User: The target is DNA-directed RNA polymerases I, II, and III subunit RPABC3, from Mesangiospermae.

Target sequence: MVETLFQDIFRVVGLDPDGKKFDKVTRIEAKSEQFDMYMQLDVNTDIYPLHEGDKFMMVLASTLNLDGTPDTGYFTPGGRKSLADKFEYVMNGKLYRISEEGSGANLKADIYVSFGGLLMMLKGDPSIAAKFELDQRLFILMRKADRQ

Starting minibinder: SFEELEEELEFILEFVVNQPNEEAGEVLLEEFIPEKAKRDPRAKRLIREVVRAYRKAAALPPEEAEEARGEAEGAFERFLEALREVLQ

Folding the sequences together gives this model.
């Protein structure tokens, strides 16, 4: 059984909110189709183009093993299938901050990850923070949704 | 090909069971079927049946889940048959 820290479907609602173009990197703004979730994410759009209105499935996982066993950090020769084989765009990174903002019914958790300098901020219900730990290494996996 | 669609849907079911509730699982699965099939009322009913059955099986300990897995596989087979009819 696949093990995930977080999964949801997002829609791109904005590109480069500061109006600046960077070297083949675009900061996307995305919102969940179903939940009150917001994300900003730096994406290498030279290799993975994204446009406003695009929908994608996004997964955060601590392991790429399809059986959910921990990632050992070493390769396994012989072509073992991995979770990455089923996704179009994958980055490895480190969670560097978990915080909360707001109060009462408006309380939100903020999750911050750096994927080798490409930043993510994920904001949502405080319950999403339960599966994350400071300094945890994790993968982000993305694939387009809304097939024709 | 239909075989490719079937393989994709089998993969997506791994994530359907991880959604916080049945409705979220239904939304996820629906995003990966062709638009033509989304309009067919049979497809929507069968999506609910598949999601419910797979989530039920996943909630049980593996040693207690054999019957529930069989029911889930049956629901998936019926769903695939309906998709095949709609898409041909």
């Amino acid at each position: 059984m696949v093990e995930t820290l977080f999964q949801d479907i997002f829609r791109v609602v904005g590109l480069d909110p500061d109006g600046k173009k960077f070297d083949k990197v675009t900061r996307i703004e995305a919102k969940s189709e179903q939940f009150d979730m917001y994300m900003q994410l730096d994406v290498n759009t030279d290799i993975y183009p994204l446009h406003e209105g695009d929908k994608f499935m996004m997964v955060l996982a601590s392991t790429l093993n399809l059986d959910g066993t921990p990632d050992t950090g070493y390769f396994t020769p012989g072509g073992r299938k991995s979770l990455a084989d089923k996704f179009e765009y994958v980055m490895n990174g480190k969670l560097y901050r978990i915080s909360e903002e707001g109060s009462g019914a408006n309380l939100k958790a903020d999750i911050y990850v750096s994927f080798g300098g490409l930043l993510m901020m994920l904001k949502g219900d405080p319950s999403i923070a339960a599966k994350f730990e400071l300094d945890q290494r994790l993968f982000i996996l993305m694939r387009k949704a809304d097939r024709q | 090909s239909f075989e490719e669609l079937e393989e994709e849907l089998e993969f997506i079911l791994e994530f359907v069971v991880n959604q916080p509730n049945e409705e979220a699982g239904e939304v996820l699965l629906e995003e990966f079927i062709p638009e033509k099939a989304k309009r067919d009322p049979r497809a929507k009913r069968l999506i609910r049946e598949v999601v419910r059955a797979y989530r039920k099986a996943a909630a049980l300990p593996p040693e207690e889940a054999e019957e529930a897995r069989g029911e889930a596989e049956g629901a998936f087979e019926r769903f695939l048959e309906a998709l095949r009819e709609v898409l041909q």

All structures and binding outcomes here are computed predictions, not measurements.

The first replacement in the binder is p.Gln19Glu, where a loop glutamine hydrogen-bonds to target Gln7. Is binding tightened or loosened?

Reply: Tightened, by the look of the prediction, so this design becomes the reference that further replacements build on. Glu19 keeps the bond to target Gln7, and binder Asn18 now bonds to it too. A carboxylate may be the better acceptor for that amide.

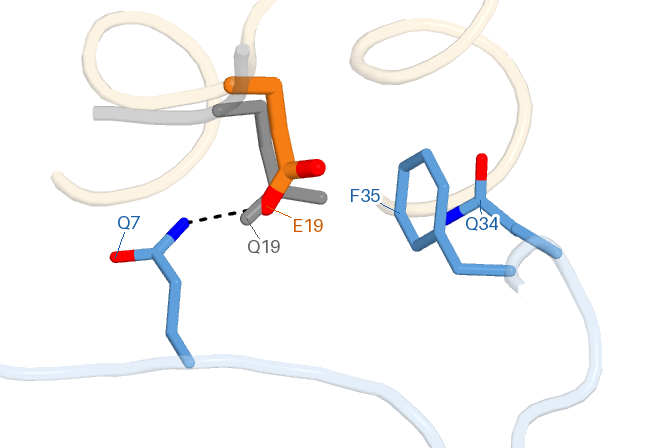
Close-up of p.Gln19Glu, with the old side chain gray, the new one orange, and target Gln7, Gln34 and Phe35 blue. Each close-up shows one of several predicted models, with close polar atoms joined by dashes; the description keeps to bonds found in a majority of the models.

User: Binder Glu14, in helix 1, rests against target Val2. Does p.Glu14Gln reduce binding?

Reply: No, predicted binding holds, and the reference stays. Gln14 also rests on Val2, suggesting that this contact needs no charge.

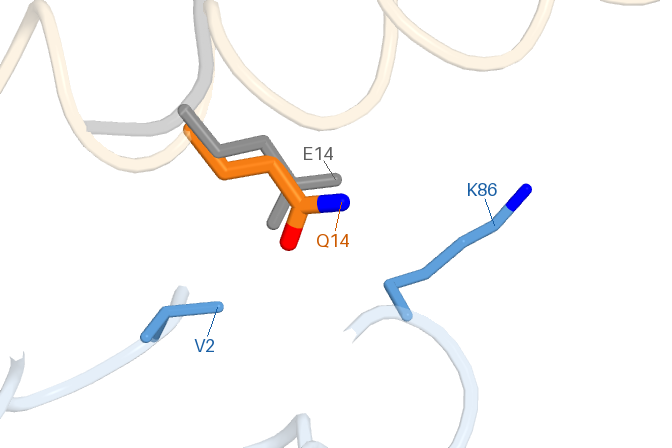
Replacement p.Glu14Gln beside target Val2 and Lys86.

User: Binder Asn18 hydrogen-bonds to the target's Val2 backbone and Gln7. Would p.Asn18Lys be a step backward?

Reply: No, the prediction is more like standing still, so Asn18 remains. Lysine keeps the backbone bond and trades the Gln7 bond for packing against Val2, perhaps an even exchange.

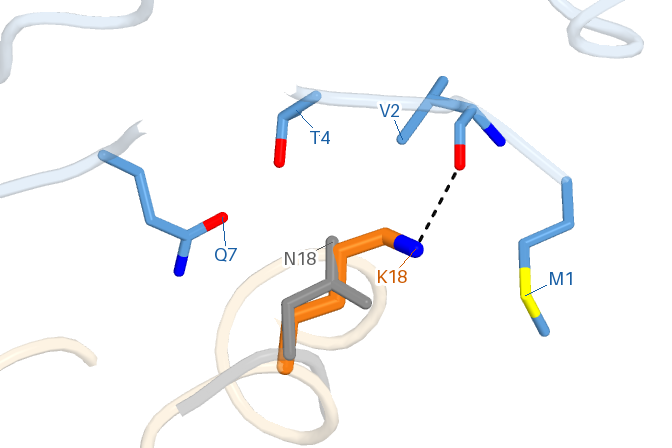
Replacement p.Asn18Lys with target Met1, Val2, Thr4 and Gln7.

User: The binder's loop residue Pro20 lies against target Phe35. With p.Pro20Thr, is binding tightened or loosened?

Reply: Loosened, going by the model. Thr20 only grazes Phe35, and binder Glu8 stops packing against target Arg143. Proline's ring probably offers the aromatic side chain a better surface while stiffening the loop.

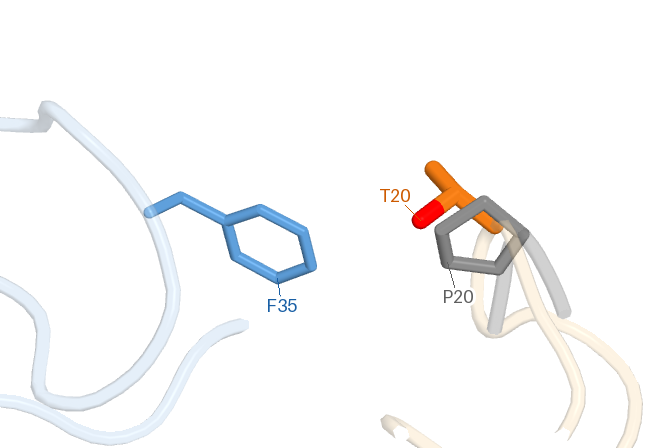
Replacement p.Pro20Thr beside target Phe35.

User: Binder Ala24, in helix 2, just brushes target Gln34 and Phe35. Does p.Ala24Thr reduce binding?

Reply: Yes, it is predicted to. Thr24 presses on target Phe35, binder Phe11 and Ile12 gain contact with target Met57, and binder Glu14 reaches target Lys86. However, binder Glu8, Pro20 and Phe32 lose their packing against target Arg143, Phe35 and Met57, respectively. The branched side chain may nudge the binder out of its seat.

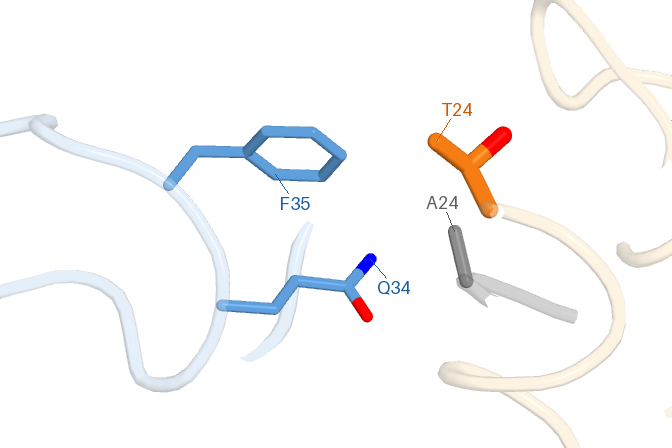
Replacement p.Ala24Thr with target Gln34 and Phe35.

User: Binder Val27, in helix 2, leans on target Gln34. Would p.Val27Ser be a step backward?

Reply: No, closer to standing still in the model, and the reference is unchanged. Ser27 hardly reaches Gln34, and binder Asn18 loses its bond to target Gln7. Neither contact seems decisive.

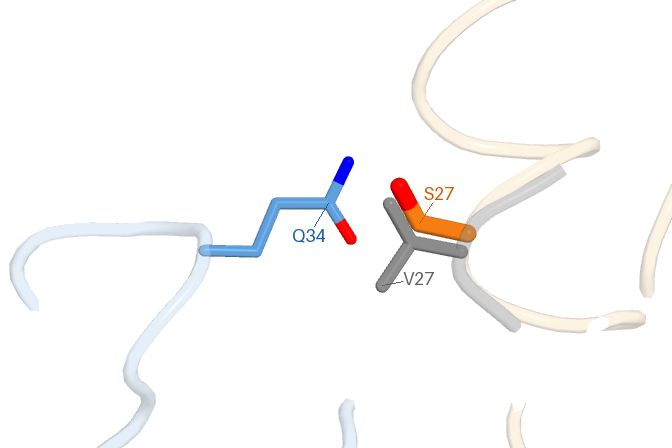
Replacement p.Val27Ser beside target Gln34.

User: Binder Glu31, in helix 2, touches target Ile9 and forms a salt bridge with target Lys55. It also shares a backbone hydrogen bond with target Asp146, whose negative charge lies near its own. Does p.Glu31Gln tighten or loosen binding?

Reply: It tightens predicted binding, making this design the reference. Gln31 still touches Ile9 and hydrogen-bonds to Lys55, though the salt bridge and backbone bond are gone. Relief from repulsion by Asp146 plausibly outweighs those losses.

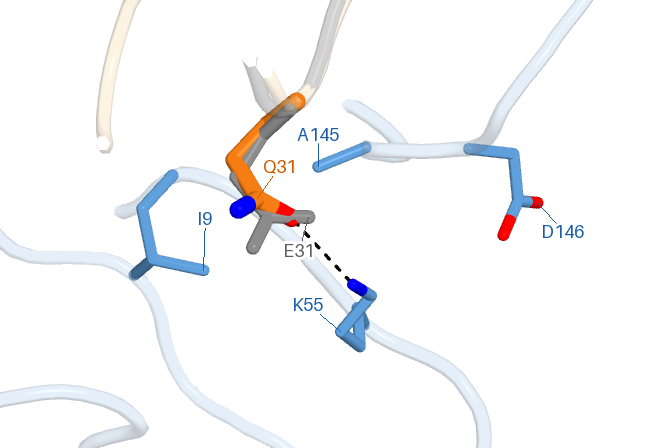
Replacement p.Glu31Gln with target Ile9, Lys55, Ala145 and Asp146.

User: Binder Phe15, in helix 1, nestles among target Val2, Thr4, Gln7, Met57, Val59, Leu83 and Phe87, and its backbone hydrogen-bonds to Gln7. Does p.Phe15Leu reduce binding?

Reply: No, binding is expected to hold, though the reference keeps Phe15. Leu15 retains only the backbone bond. Binder Leu5 and Pro34 now meet target Arg147, while binder Phe32 leaves target Met57. The contacts do not readily explain why losing so much packing is tolerated.

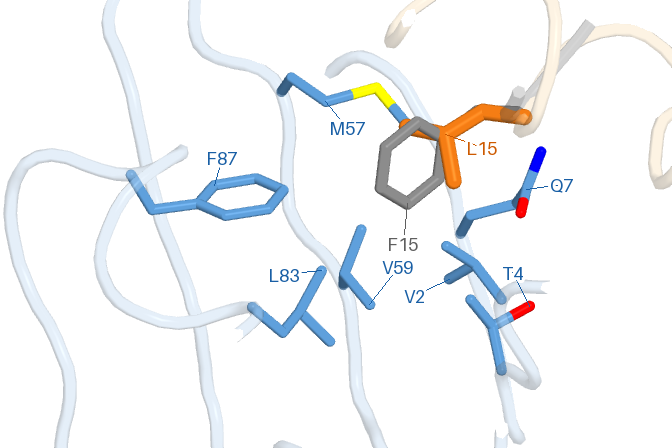
Replacement p.Phe15Leu among target Val2, Thr4, Gln7, Met57, Val59, Leu83 and Phe87.

User: Would p.Pro20Ile, at the loop proline resting on target Phe35, be a step backward?

Reply: Yes, modelled binding worsens, even though Ile20 maintains that contact and binder Ala24 joins in. Since threonine also fares worse, proline's hold on the loop's shape may matter more than nonpolar contact alone.

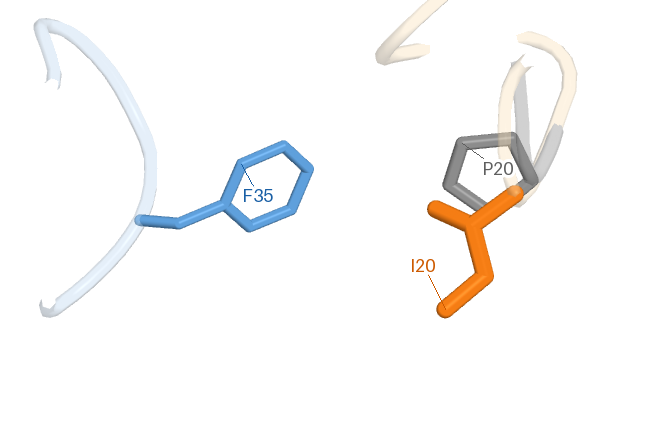
Replacement p.Pro20Ile beside target Phe35.

User: Binder Ile12, in helix 1, sits against target Met57. With p.Ile12Ala, is binding tightened or loosened?

Reply: Loosened, according to the prediction. Ala12 has no lasting contact with the target. Binder Phe15 loses target Leu83, and binder Phe32 loses target Met57 and Arg143. Binder Phe11 picks up the latter pair, and binder Glu14 reaches target Lys86. Isoleucine's bulk likely supports the surrounding aromatic packing.

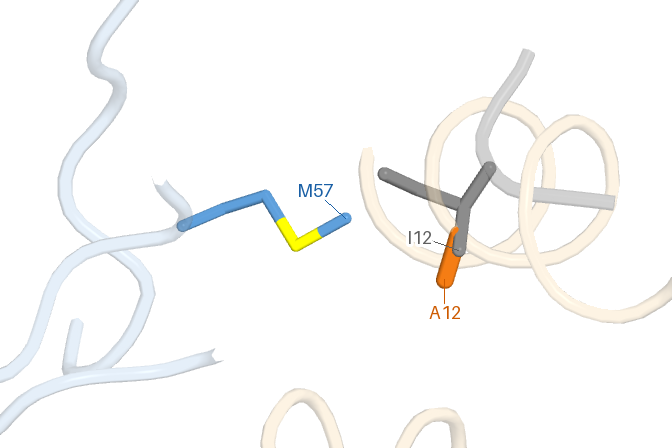
Replacement p.Ile12Ala beside target Met57.

User: Binder Leu28, in helix 2, contacts target Ile9 and Met57. Does p.Leu28Met reduce binding?

Reply: No, computed binding holds, and Leu28 stays. Methionine covers the same residues, so a similarly sized nonpolar side chain apparently suffices.

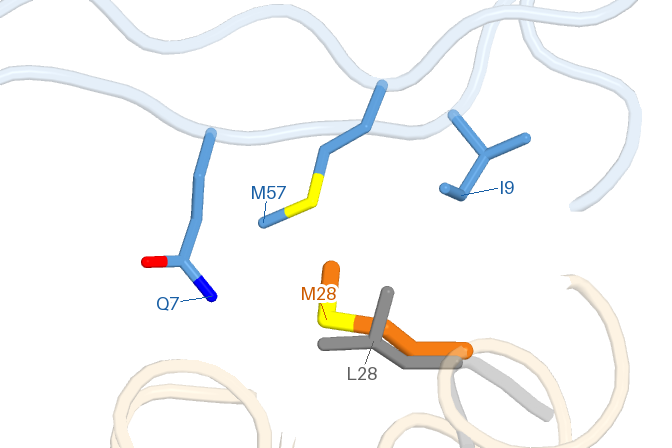
Replacement p.Leu28Met with target Gln7, Ile9 and Met57.

User: Would p.Ala24Ile, where alanine skims target Gln34 and Phe35, be a step backward?

Reply: Yes, predicted binding worsens greatly. The binder cannot be placed reliably, so there are no new contacts to describe. Given the threonine result, a still larger branched side chain may not fit, and both residues suit a helix less than alanine does.

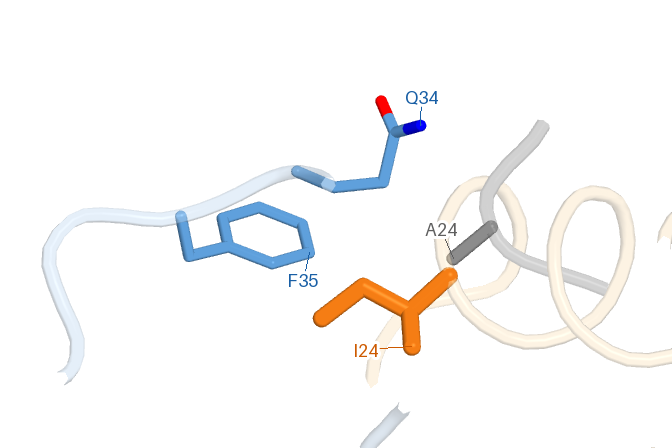
Replacement p.Ala24Ile with target Gln34 and Phe35.

User: Binder Gln31 touches target Ile9 and hydrogen-bonds to target Lys55. With p.Gln31Phe, is binding tightened or loosened?

Reply: Tightened, by the look of the model, and this design is the new reference. Phe31 lies against target Ile9, Lys55, Phe56 and Ala145. Binder Glu14 takes over from Asn18 in bonding to the target's Val2 backbone, binder Phe15 loses target Leu83, and binder Glu8 nears the like-charged target Asp146. The ring's broad nonpolar contact probably more than repays the lost bond to Lys55.

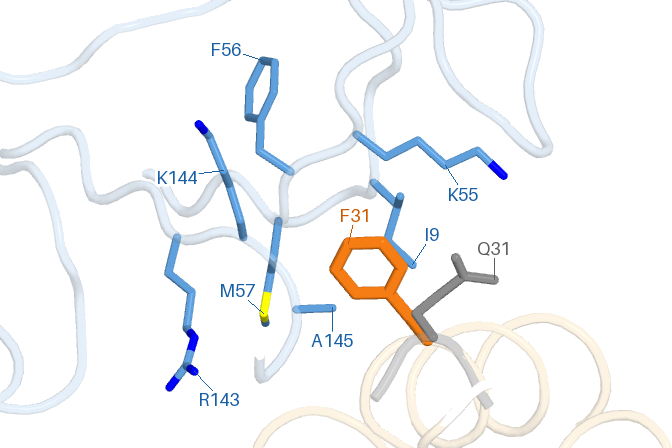
Replacement p.Gln31Phe among target residues including Ile9, Lys55, Phe56 and Ala145.

User: In this reference, binder Ala24 already rests on target Phe35. Does p.Ala24Thr reduce binding here?

Reply: Yes, it again reduces predicted binding. Thr24 contacts target Gln34 as well as Phe35, but binder Glu19 no longer packs against target Gln7. The extra bulk may displace the nearby loop.

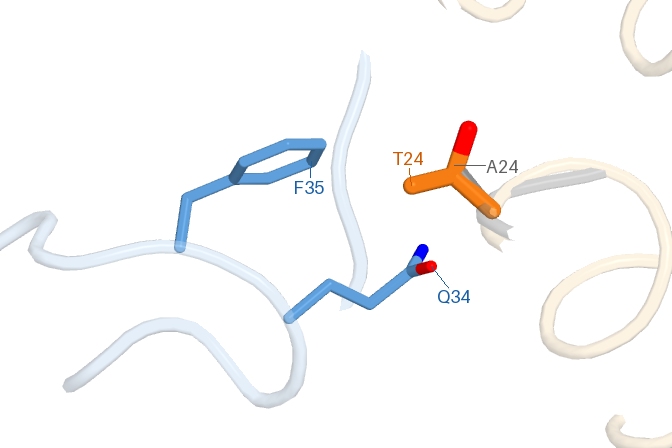
Replacement p.Ala24Thr beside target Gln34 and Phe35.

User: Binder Glu23, in helix 2, scarcely meets target Gln34. Would p.Glu23Tyr be a step backward?

Reply: Yes, binding is expected to worsen. Tyr23 makes equally faint contact with Gln34, so the contacts leave this decline unexplained.

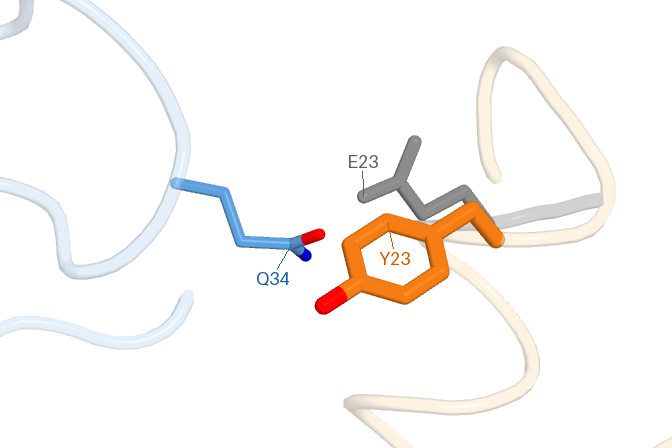
Replacement p.Glu23Tyr beside target Gln34.

User: Binder Phe31 covers target Ile9, Lys55, Phe56 and Ala145. Does p.Phe31Leu tighten or loosen binding?

Reply: It loosens it sharply in the prediction. Of those partners Leu31 keeps only Ile9, adding packing and a backbone hydrogen bond with target Asp146. That aspartate now forms a salt bridge with binder Lys38 and lies near binder Glu35 instead of Glu8. Binder Glu19 also loses its packing against target Gln7. Leucine seemingly cannot span the surface that the flat ring covers.

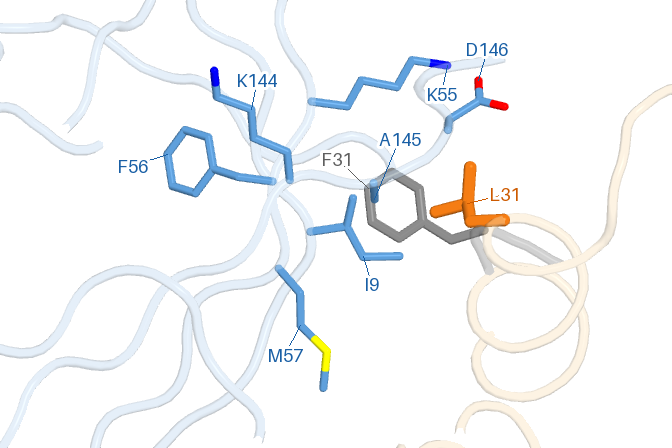
Replacement p.Phe31Leu among target residues including Ile9, Lys55, Phe56, Ala145 and Asp146.

User: Binder Glu14 touches target Val2 and hydrogen-bonds to its backbone. Does p.Glu14Trp reduce binding?

Reply: Yes, predicted binding falls steeply. Trp14 spreads over target Met1, Val2 and Thr4 but lacks the hydrogen bond. Binder Glu8 and Phe31 gain packing against target Arg143 and Lys144, respectively, while binder Phe32 loses target Ala145. Since glutamine is tolerated in an earlier design, the target's N-terminus may prefer a slender polar neighbor to a bulky ring.

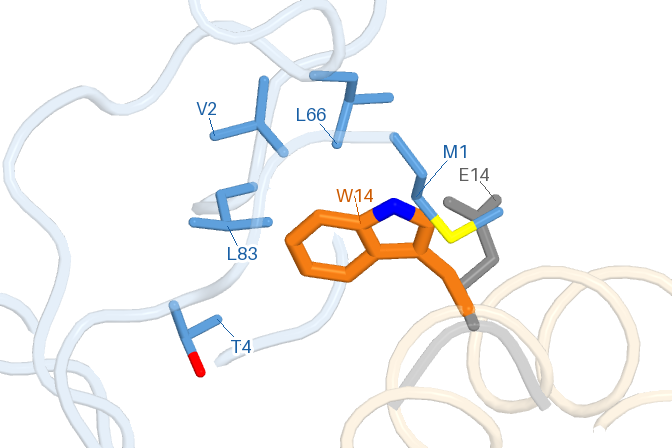
Replacement p.Glu14Trp with target Met1, Val2, Thr4, Leu66 and Leu83.

User: Which design is best overall?

Reply: The one carrying p.Gln19Glu and p.Glu31Phe, the latter reached by way of glutamine. It is predicted to bind far better than the starting design, and its interface is modelled with confidence.

Final sequence: SFEELEEELEFILEFVVNEPNEEAGEVLLEFFIPEKAKRDPRAKRLIREVVRAYRKAAALPPEEAEEARGEAEGAFERFLEALREVLQ

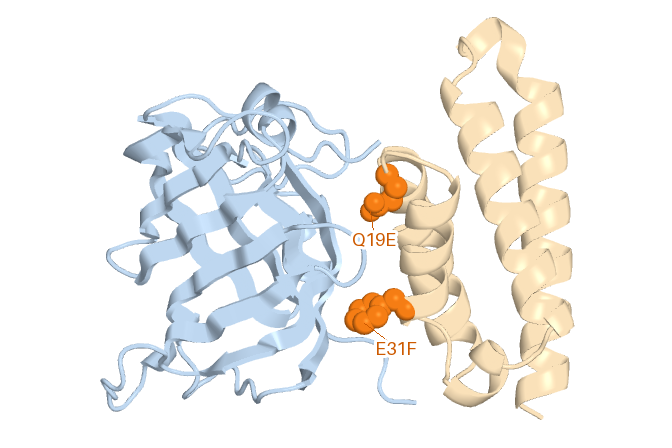
The final complex, with the target pale blue, the binder pale orange, and binder Glu19 and Phe31 as orange spheres.

User: What does this target want from a binder?

Reply: The predictions favor nonpolar cover for the target's strands around Ile9 and Met57. Phenylalanine does best among the residues tried at binder position 31, where it also reaches target Lys55, Phe56 and Ala145. Binder position 12 benefits from isoleucine's bulk, and 28 accepts leucine or methionine. Binder Phe11, Phe15 and Phe32 extend this surface, although leucine is tolerated at 15. Positions 11 and 32 are untested, as is binder Glu8, which forms a salt bridge with target Arg143.

Around that surface, the predictions favor a binder with glutamate at 19 facing target Gln7, a slender polar residue at 14 beside target Val2, and proline at 20 and alanine at 24 against target Phe35. Binder positions 18 and 27 appear more forgiving. The choices predicted to weaken binding are tryptophan at 14, alanine at 12, threonine or isoleucine at 20 or 24, tyrosine at 23, and leucine or glutamate at 31.